Nanobody variants against an HPt domain-containing protein

The target, an HPt domain-containing protein from Eubacteriales (possibly one domain of it): MTVEQVYKNMDSDYASVKDRLQNDALIEKFLIKFLADESYANIFKNLEAQNLEEAFRAAHTLKGVCQNLGLDRLYKSSYDVTEALRNGKNDVTSEMMEKLESDYDITVSSIRELQ

The starting binder, a 124-residue nanobody: EVQLVESGGGLVQPGGSLRLSCAASRFMLYAARFYWVRQAPGKGLEWVSEIGQFTGTTKYPDSVKGRFTISRDNAKNTLYLQMNSLRPEDTAVYYCAASFRSRPPLSLMGYDYRGQGTLVTVSS

Predicted structure:
Amino acid sequence: MTVEQVYKNMDSDYASVKDRLQNDALIEKFLIKFLADESYANIFKNLEAQNLEEAFRAAHTLKGVCQNLGLDRLYKSSYDVTEALRNGKNDVTSEMMEKLESDYDITVSSIRELQ
Amino acid sequence: EVQLVESGGGLVQPGGSLRLSCAASRFMLYAARFYWVRQAPGKGLEWVSEIGQFTGTTKYPDSVKGRFTISRDNAKNTLYLQMNSLRPEDTAVYYCAASFRSRPPLSLMGYDYRGQGTLVTVSS
Repeated sequence: MTVEQVYKNMDSDYASVKDRLQNDALIEKFLIKFLADESYANIFKNLEAQNLEEAFRAAHTLKGVCQNLGLDRLYKSSYDVTEALRNGKNDVTSEMMEKLESDYDITVSSIRELQ
Repeated sequence: EVQLVESGGGLVQPGGSLRLSCAASRFMLYAARFYWVRQAPGKGLEWVSEIGQFTGTTKYPDSVKGRFTISRDNAKNTLYLQMNSLRPEDTAVYYCAASFRSRPPLSLMGYDYRGQGTLVTVSS
């Protein structure tokens, strides 16, 4: 599966990412590195521990990584979670978490098709 | 502290059915995924089912697909594994587990929560 097809499967703008990162080999390297990113898991871990400040930081980190890599679908759902946790609040809903979980699963599944 | 306690294991004949239960000591609002995993004597850990906390999406490896069904009852804080058409190779200690990650860890210690296991023996 090509890098371009992976971005299509994630409902994400490949052309924009290609313009920034210039080649598919570099894009692929960063996508594979994303599979080791801990920020997604840290959102859940810190929400469960009632550590809202660290949950916010994890969500903000995930959003930033998604923005840099052009993971547009996951960027949008992580953006919503980030805003729901900003300034010490917890406005996170089950619907937001469902979308985040779904978007993350699609993103990771698509990236794993790069071999 | 969250505790997971499995029950329902036992001896069953090949072709039989068994339903495992996993009770949680409190509702886990934010665990990303719940799992059933097993370890047969002398073998490594094998995941046999998963369910997403929020999506409810289920996944199974080919070795059990069509025979095993994972489900949850959120009102009772309970996870289930329905096992049908059991085979001798399904003999193992079965664990329920939860993880904040979307991929099953390779070892029991990699799960954020896990039970102590329940033995299932499939034999004539």

The site is mostly helical. On the target, Ala41, Phe44, Leu47 and Met97 offer a nonpolar patch, accompanied by the acidic Glu38, Glu48, Glu98, Glu101 and Asp105 and the basic Lys45 and Arg112. The nanobody meets this surface with all three binding loops, CDR1, CDR2 and CDR3. Residues are numbered sequentially along each chain, without an antibody numbering scheme.

Every structure and outcome here is a computer prediction based on a model's rating of the interface, and none is measured. Each trial edits the template, meaning the best binder so far.

Trial 1. The binder receives A32P in CDR1 and F100Y in CDR3. Its Ala32 rests on the target's Phe44, while its Phe100 lies against the target's Ala41, Phe44, Lys45 and Glu48. The modelled interface improves, and both edits enter the template. The new residues keep the same partners. Nearby, binder Tyr30 reaches target Met97 and binder Ala31 gains a backbone hydrogen bond to Glu48, though binder Gln53 loses one to target Glu101. Proline restricts the backbone and may settle CDR1, but this trial cannot separate the edits.

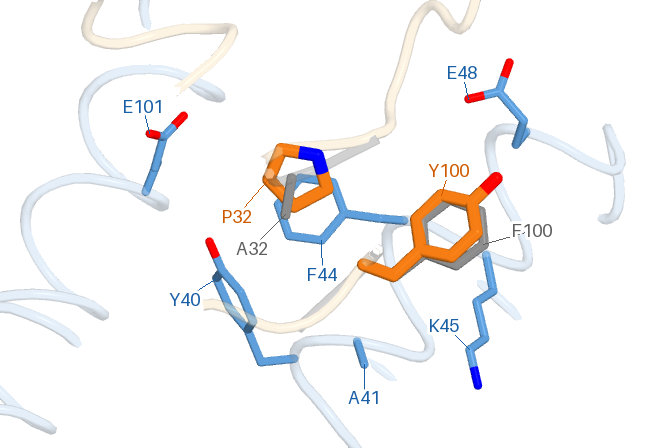
F100Y and A32P near target Ala41, Phe44, Lys45 and Glu48, with old side chains gray, new ones orange and target residues blue. The close-ups each come from a single predicted structure, whose polar contacts are dashed; the discussion ignores those that don't recur across predictions.

Trial 2. M28L and R33E both alter CDR1, where Met28 only grazes the target's Glu48 and Arg33 forms a salt bridge with the target's Asp105. The variant scores far below the template. It has no reliable pose, so new contacts cannot be read. The charge reversal is the likelier cause, since it would set one acid against another.

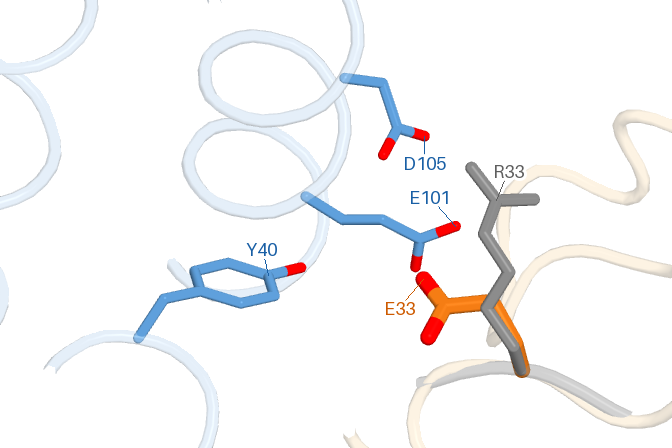
R33E overlaid on the template's pose, beside target Tyr40, Glu101 and Asp105.

Trial 3. G52D in CDR2 comes with S102N and R103E in CDR3. In the template, Gly52 brushes target Glu101, Ser102 sits against target Tyr104, and Arg103 leans on target Arg112 despite their shared positive charge. The modelled interface deteriorates sharply, leaving the binder's placement uncertain. An aspartate near Glu101 could add both crowding and repulsion, although the other edits may contribute.

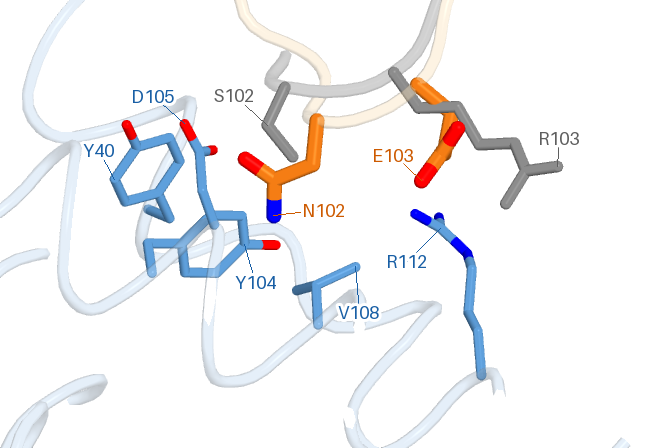
S102N and R103E superimposed on the template's pose, near target Tyr104, Asp105 and Arg112.

Trial 4. P32V, S102K and R103E replace binder residues that touch the target's Phe44, Tyr104 and Arg112, respectively. This combination underperforms by a wide margin in silico, and no dependable arrangement emerges. Valine lacks proline's backbone constraint, and lysine needs much more room than serine. Either could matter.

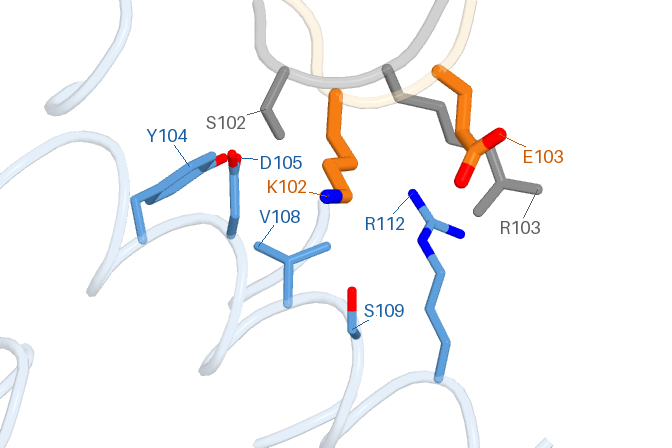
S102K and R103E with target Tyr104, Asp105, Val108 and Arg112.

Trial 5. P32A alone restores the starting alanine where the binder's proline meets target Phe44. The variant falls far below the template and cannot be placed with confidence. Because it retains Tyr100, the result points to proline as the useful edit of trial 1. Alanine also touches Phe44 in the starting design, so proline's advantage may lie in shaping the loop.

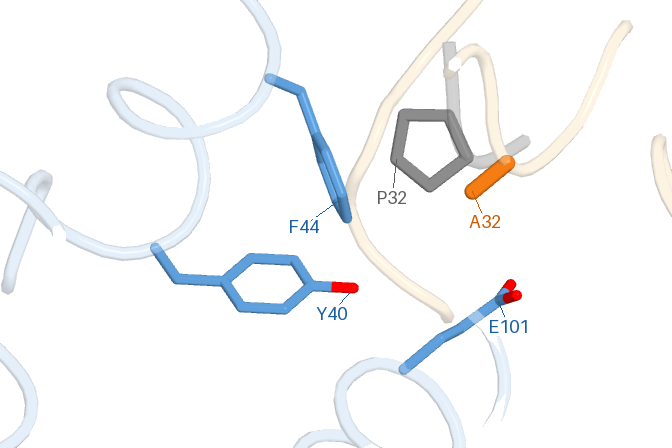
P32A with target Tyr40, Phe44 and Glu101.

Trial 6. The edits are P32Y, Y100Q and R101H. Binder Pro32 and Tyr100 share target Phe44, with Tyr100 also covering Ala41, Lys45 and Glu48; binder Arg101 pairs with target Glu38 while lying near the like-charged Lys45. The modelled interface deteriorates greatly, and the pose is unresolved. Losing the proline, a broad aromatic contact and a salt bridge together plausibly removes too much support, though the share of each is unknown.

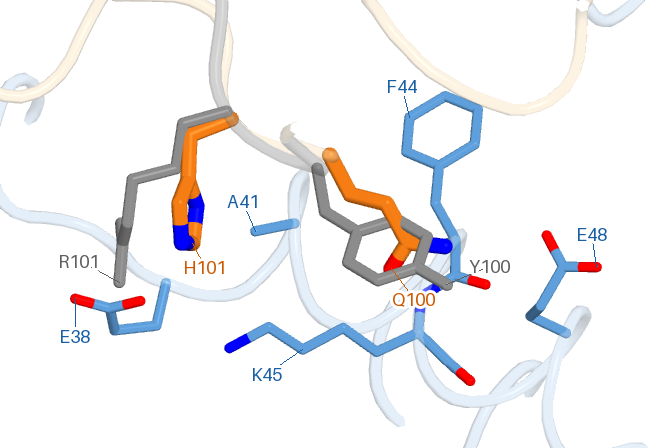
Y100Q and R101H laid over the template's pose, near target Glu38, Phe44 and Lys45.

Trial 7. M28G and Y30F in CDR1 accompany G52P in CDR2. Met28 and Gly52 have only glancing contacts, whereas Tyr30 nestles against the target's Phe44, Leu47, Glu48 and Met97 and makes a backbone hydrogen bond to Glu48. In silico, the variant heavily underperforms the template, with no trustworthy pose. Phenylalanine keeps the ring, so altered loop shapes from the new glycine and proline are reasonable suspects, but the missing hydroxyl could also count.

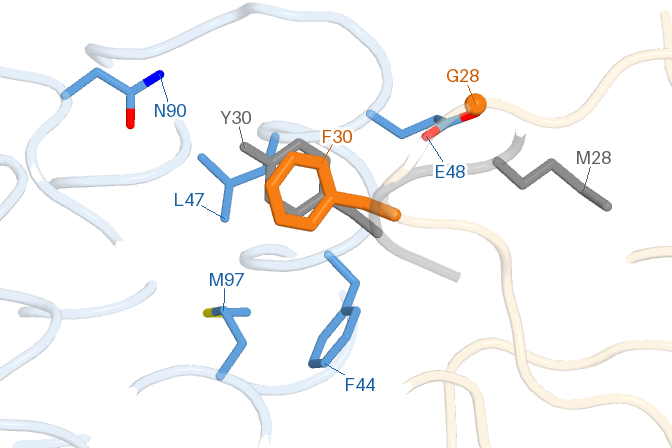
Y30F and M28G with target Phe44, Leu47, Glu48, Asn90 and Met97.

Trial 8. R26K is paired with P32E. Binder Arg26, which bridges to target Glu48 in the starting design, has no consistent partner in the template; Pro32 lies on target Phe44. The result ranks far below the template, and its contacts cannot be assigned. P32E seems the more disruptive edit, as it frees the backbone and brings a negative charge toward an aromatic ring with acidic neighbors.

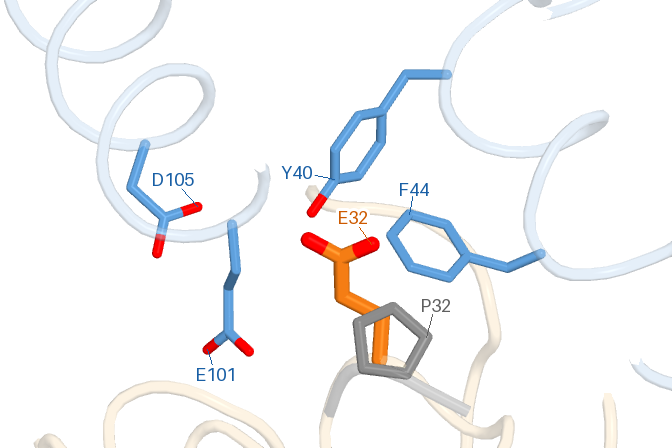
P32E overlaid on the template's pose, among target Tyr40, Phe44, Glu101 and Asp105.

Trial 9. L29F, Y30K and P32I rework CDR1. Leu29 and Tyr30 make backbone hydrogen bonds to target Glu48, and Tyr30 and Pro32 cover parts of the nonpolar patch. The variant scores about level with the template, which stays in place. None of the new residues holds a steady contact, and CDR2 loses some packing. Binder Ala31 trades its hydrogen bond to Glu48 for packing, while binder Arg33 and Gln53 gain hydrogen bonds to target Tyr40. These may compensate, suggesting that proline is dispensable in some versions of the loop.

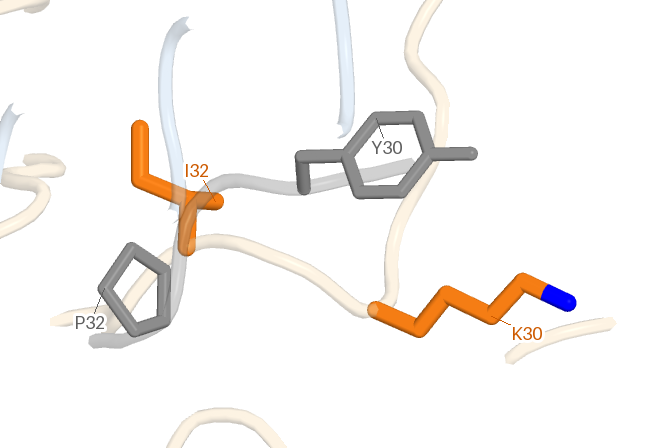
Y30K and P32I, with the template binder laid onto the variant's pose.

Trial 10. Y30N joins G52M and T55A. Binder Tyr30 lies on the nonpolar patch, Gly52 skims target Glu101, and Thr55 hydrogen-bonds to Glu101 while touching it and target Ser102. A large deterioration of the modelled interface follows, without a credible pose. The edits remove an aromatic ring and threonine's hydroxyl while adding bulk at a glycine, and any of these could be responsible.

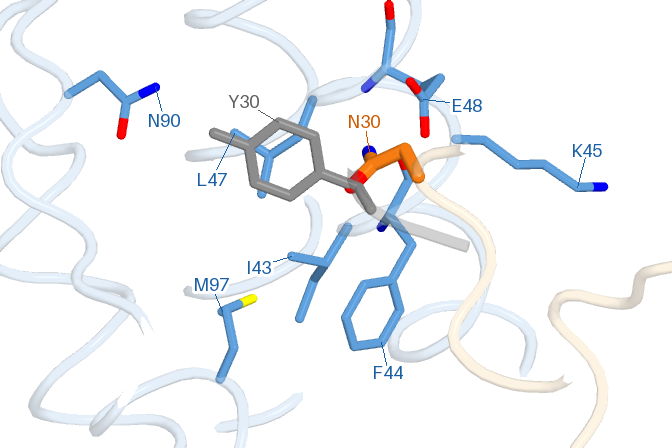
Y30N superimposed on the template's pose, near target Phe44, Leu47, Glu48 and Met97.

Trial 11. This trial combines F54N, T55H and Y100M. Binder Phe54 contacts the target's Phe44, Met97, Glu98 and Glu101, and both it and Thr55 hydrogen-bond to Glu101, Phe54 through a backbone bond. Binder Tyr100 covers Phe44 and its neighbors. The variant scores far lower than the template and finds no convincing position. Removing two rings from around Phe44 is a likely cause, possibly compounded by losing threonine's hydrogen bond.

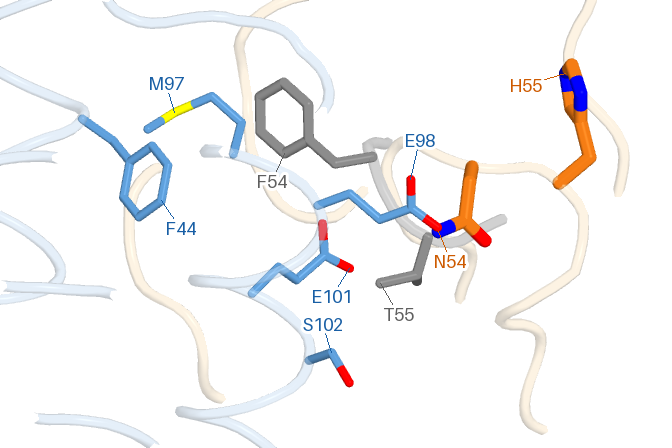
F54N and T55H laid over the template's pose, beside target Phe44, Met97, Glu98 and Glu101.

Trial 12. R103E is tested alone, reversing the charge of the binder arginine that rests against target Arg112. The modelled interface rates about the same, and the template is retained. Glu103 keeps the packing and forms a salt bridge with Arg112. The better charge match brings no clear gain, perhaps because water competes for these charged groups. This edit alone therefore seems unlikely to explain trials 3 and 4.

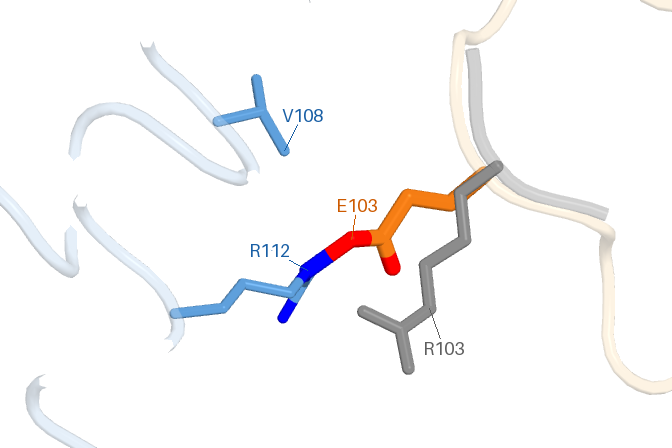
R103E with target Val108 and Arg112.

Trial 13. A31V, Y100F and R103E are made together. Binder Ala31 has a backbone hydrogen bond to target Glu48, Tyr100 spans the target helix from Ala41 to Glu48, and Arg103 abuts target Arg112. The variant greatly outperforms the template in silico, and all three edits carry forward. Val31 packs against Glu48, Phe100 keeps tyrosine's partners, and Glu103 bridges to Arg112, although binder Tyr30 leaves target Phe44. Since R103E alone is neutral, the gain probably involves valine's added bulk, the less polar ring at 100, or cooperation among the edits.

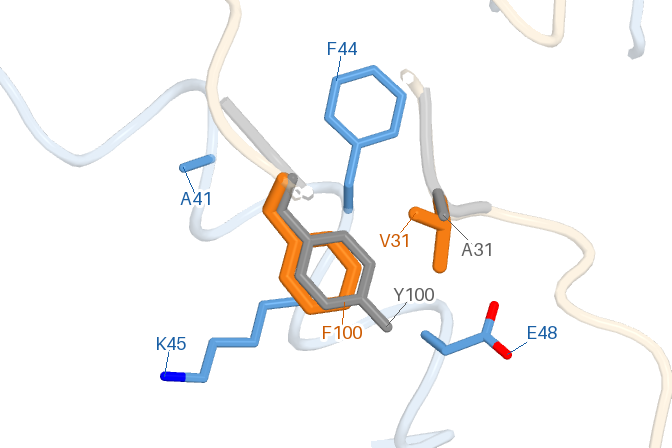
Y100F and A31V with target Ala41, Phe44, Lys45 and Glu48.

Trial 14. S102G removes the CDR3 side chain that touches target Tyr104. The modelled interface improves, making this variant the template. Gly102 has only faint contact with the target's Tyr40, Tyr104 and Asp105, but binder Glu103 now reaches target Val108, and binder Thr55 adds a backbone hydrogen bond to target Glu101. Glycine's small size and backbone freedom may let other residues seat more closely.

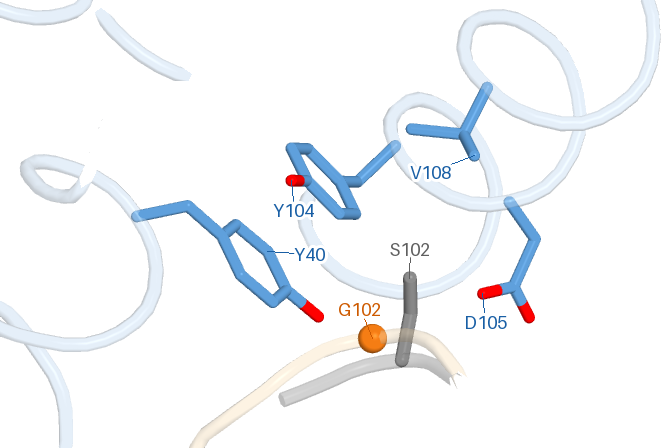
S102G with target Tyr40, Tyr104, Asp105 and Val108.

Trial 15. P32A is applied to the updated template, whose proline still rests on target Phe44. The variant scores far below it, and the pose becomes unreliable. As in trial 5, the likely reason is lost control of CDR1's shape, which the intervening edits apparently cannot offset.

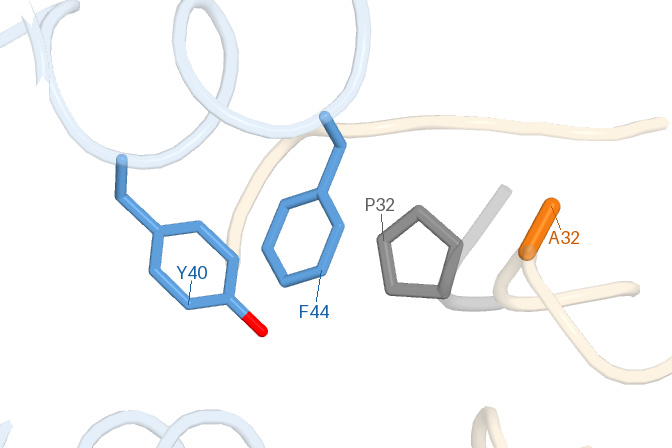
P32A overlaid on the template's pose, beside target Tyr40 and Phe44.

Trial 16. R33F puts an aromatic ring in place of the binder arginine, which now forms salt bridges with target Glu101 and Asp105. The modelled interface deteriorates severely, so the template stands. Phe33 finds no lasting partner and the binder shifts, separating its Phe54 from target Glu98 and its Glu103 from target Val108. Together with trial 2, this suggests that a positive charge here helps orient the nanobody.

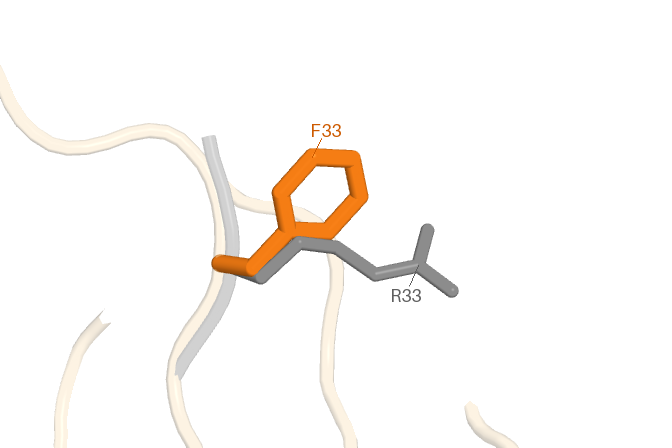
R33F, with the template binder laid onto the variant's pose.

The best design is that of trial 14. It differs from the start by A31V, A32P, S102G and R103E, scores far above it, and has a confidently predicted interface.

Its sequence: EVQLVESGGGLVQPGGSLRLSCAASRFMLYVPRFYWVRQAPGKGLEWVSEIGQFTGTTKYPDSVKGRFTISRDNAKNTLYLQMNSLRPEDTAVYYCAASFRGEPPLSLMGYDYRGQGTLVTVSS

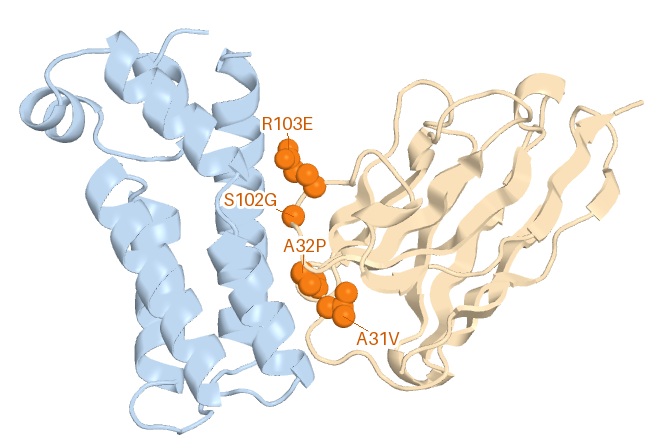
The whole final complex, with the target pale blue, the binder pale orange and side chains that differ from the start as orange spheres.

The predictions favor a binder that covers the target's nonpolar patch with rings and answers the surrounding charges. Binder Phe54, Phe100 and Pro32 gather around target Phe44, while binder Tyr30 lies on target Leu47 and Glu48 and hydrogen-bonds to Asn90. Among the binder's polar residues, Arg33 pairs with target Glu101 and Asp105, Thr55 hydrogen-bonds to Glu101, and Arg101 pairs with target Glu38.

Single edits give the clearest support for proline at binder position 32, arginine at 33 and glycine at 102. Valine at 31, phenylalanine at 100 and glutamate at 103 are favored as a set, and the case for Tyr30, Phe54, Thr55 and Arg101 rests on their contacts and on combined edits. The predictions argue against removing the positive charge at 33 or swapping Pro32 for alanine, although a more broadly reworked CDR1 can tie without proline. More tentatively, they disfavor stripping aromatic rings from around target Phe44 or replacing the binder's Gly52 with something larger.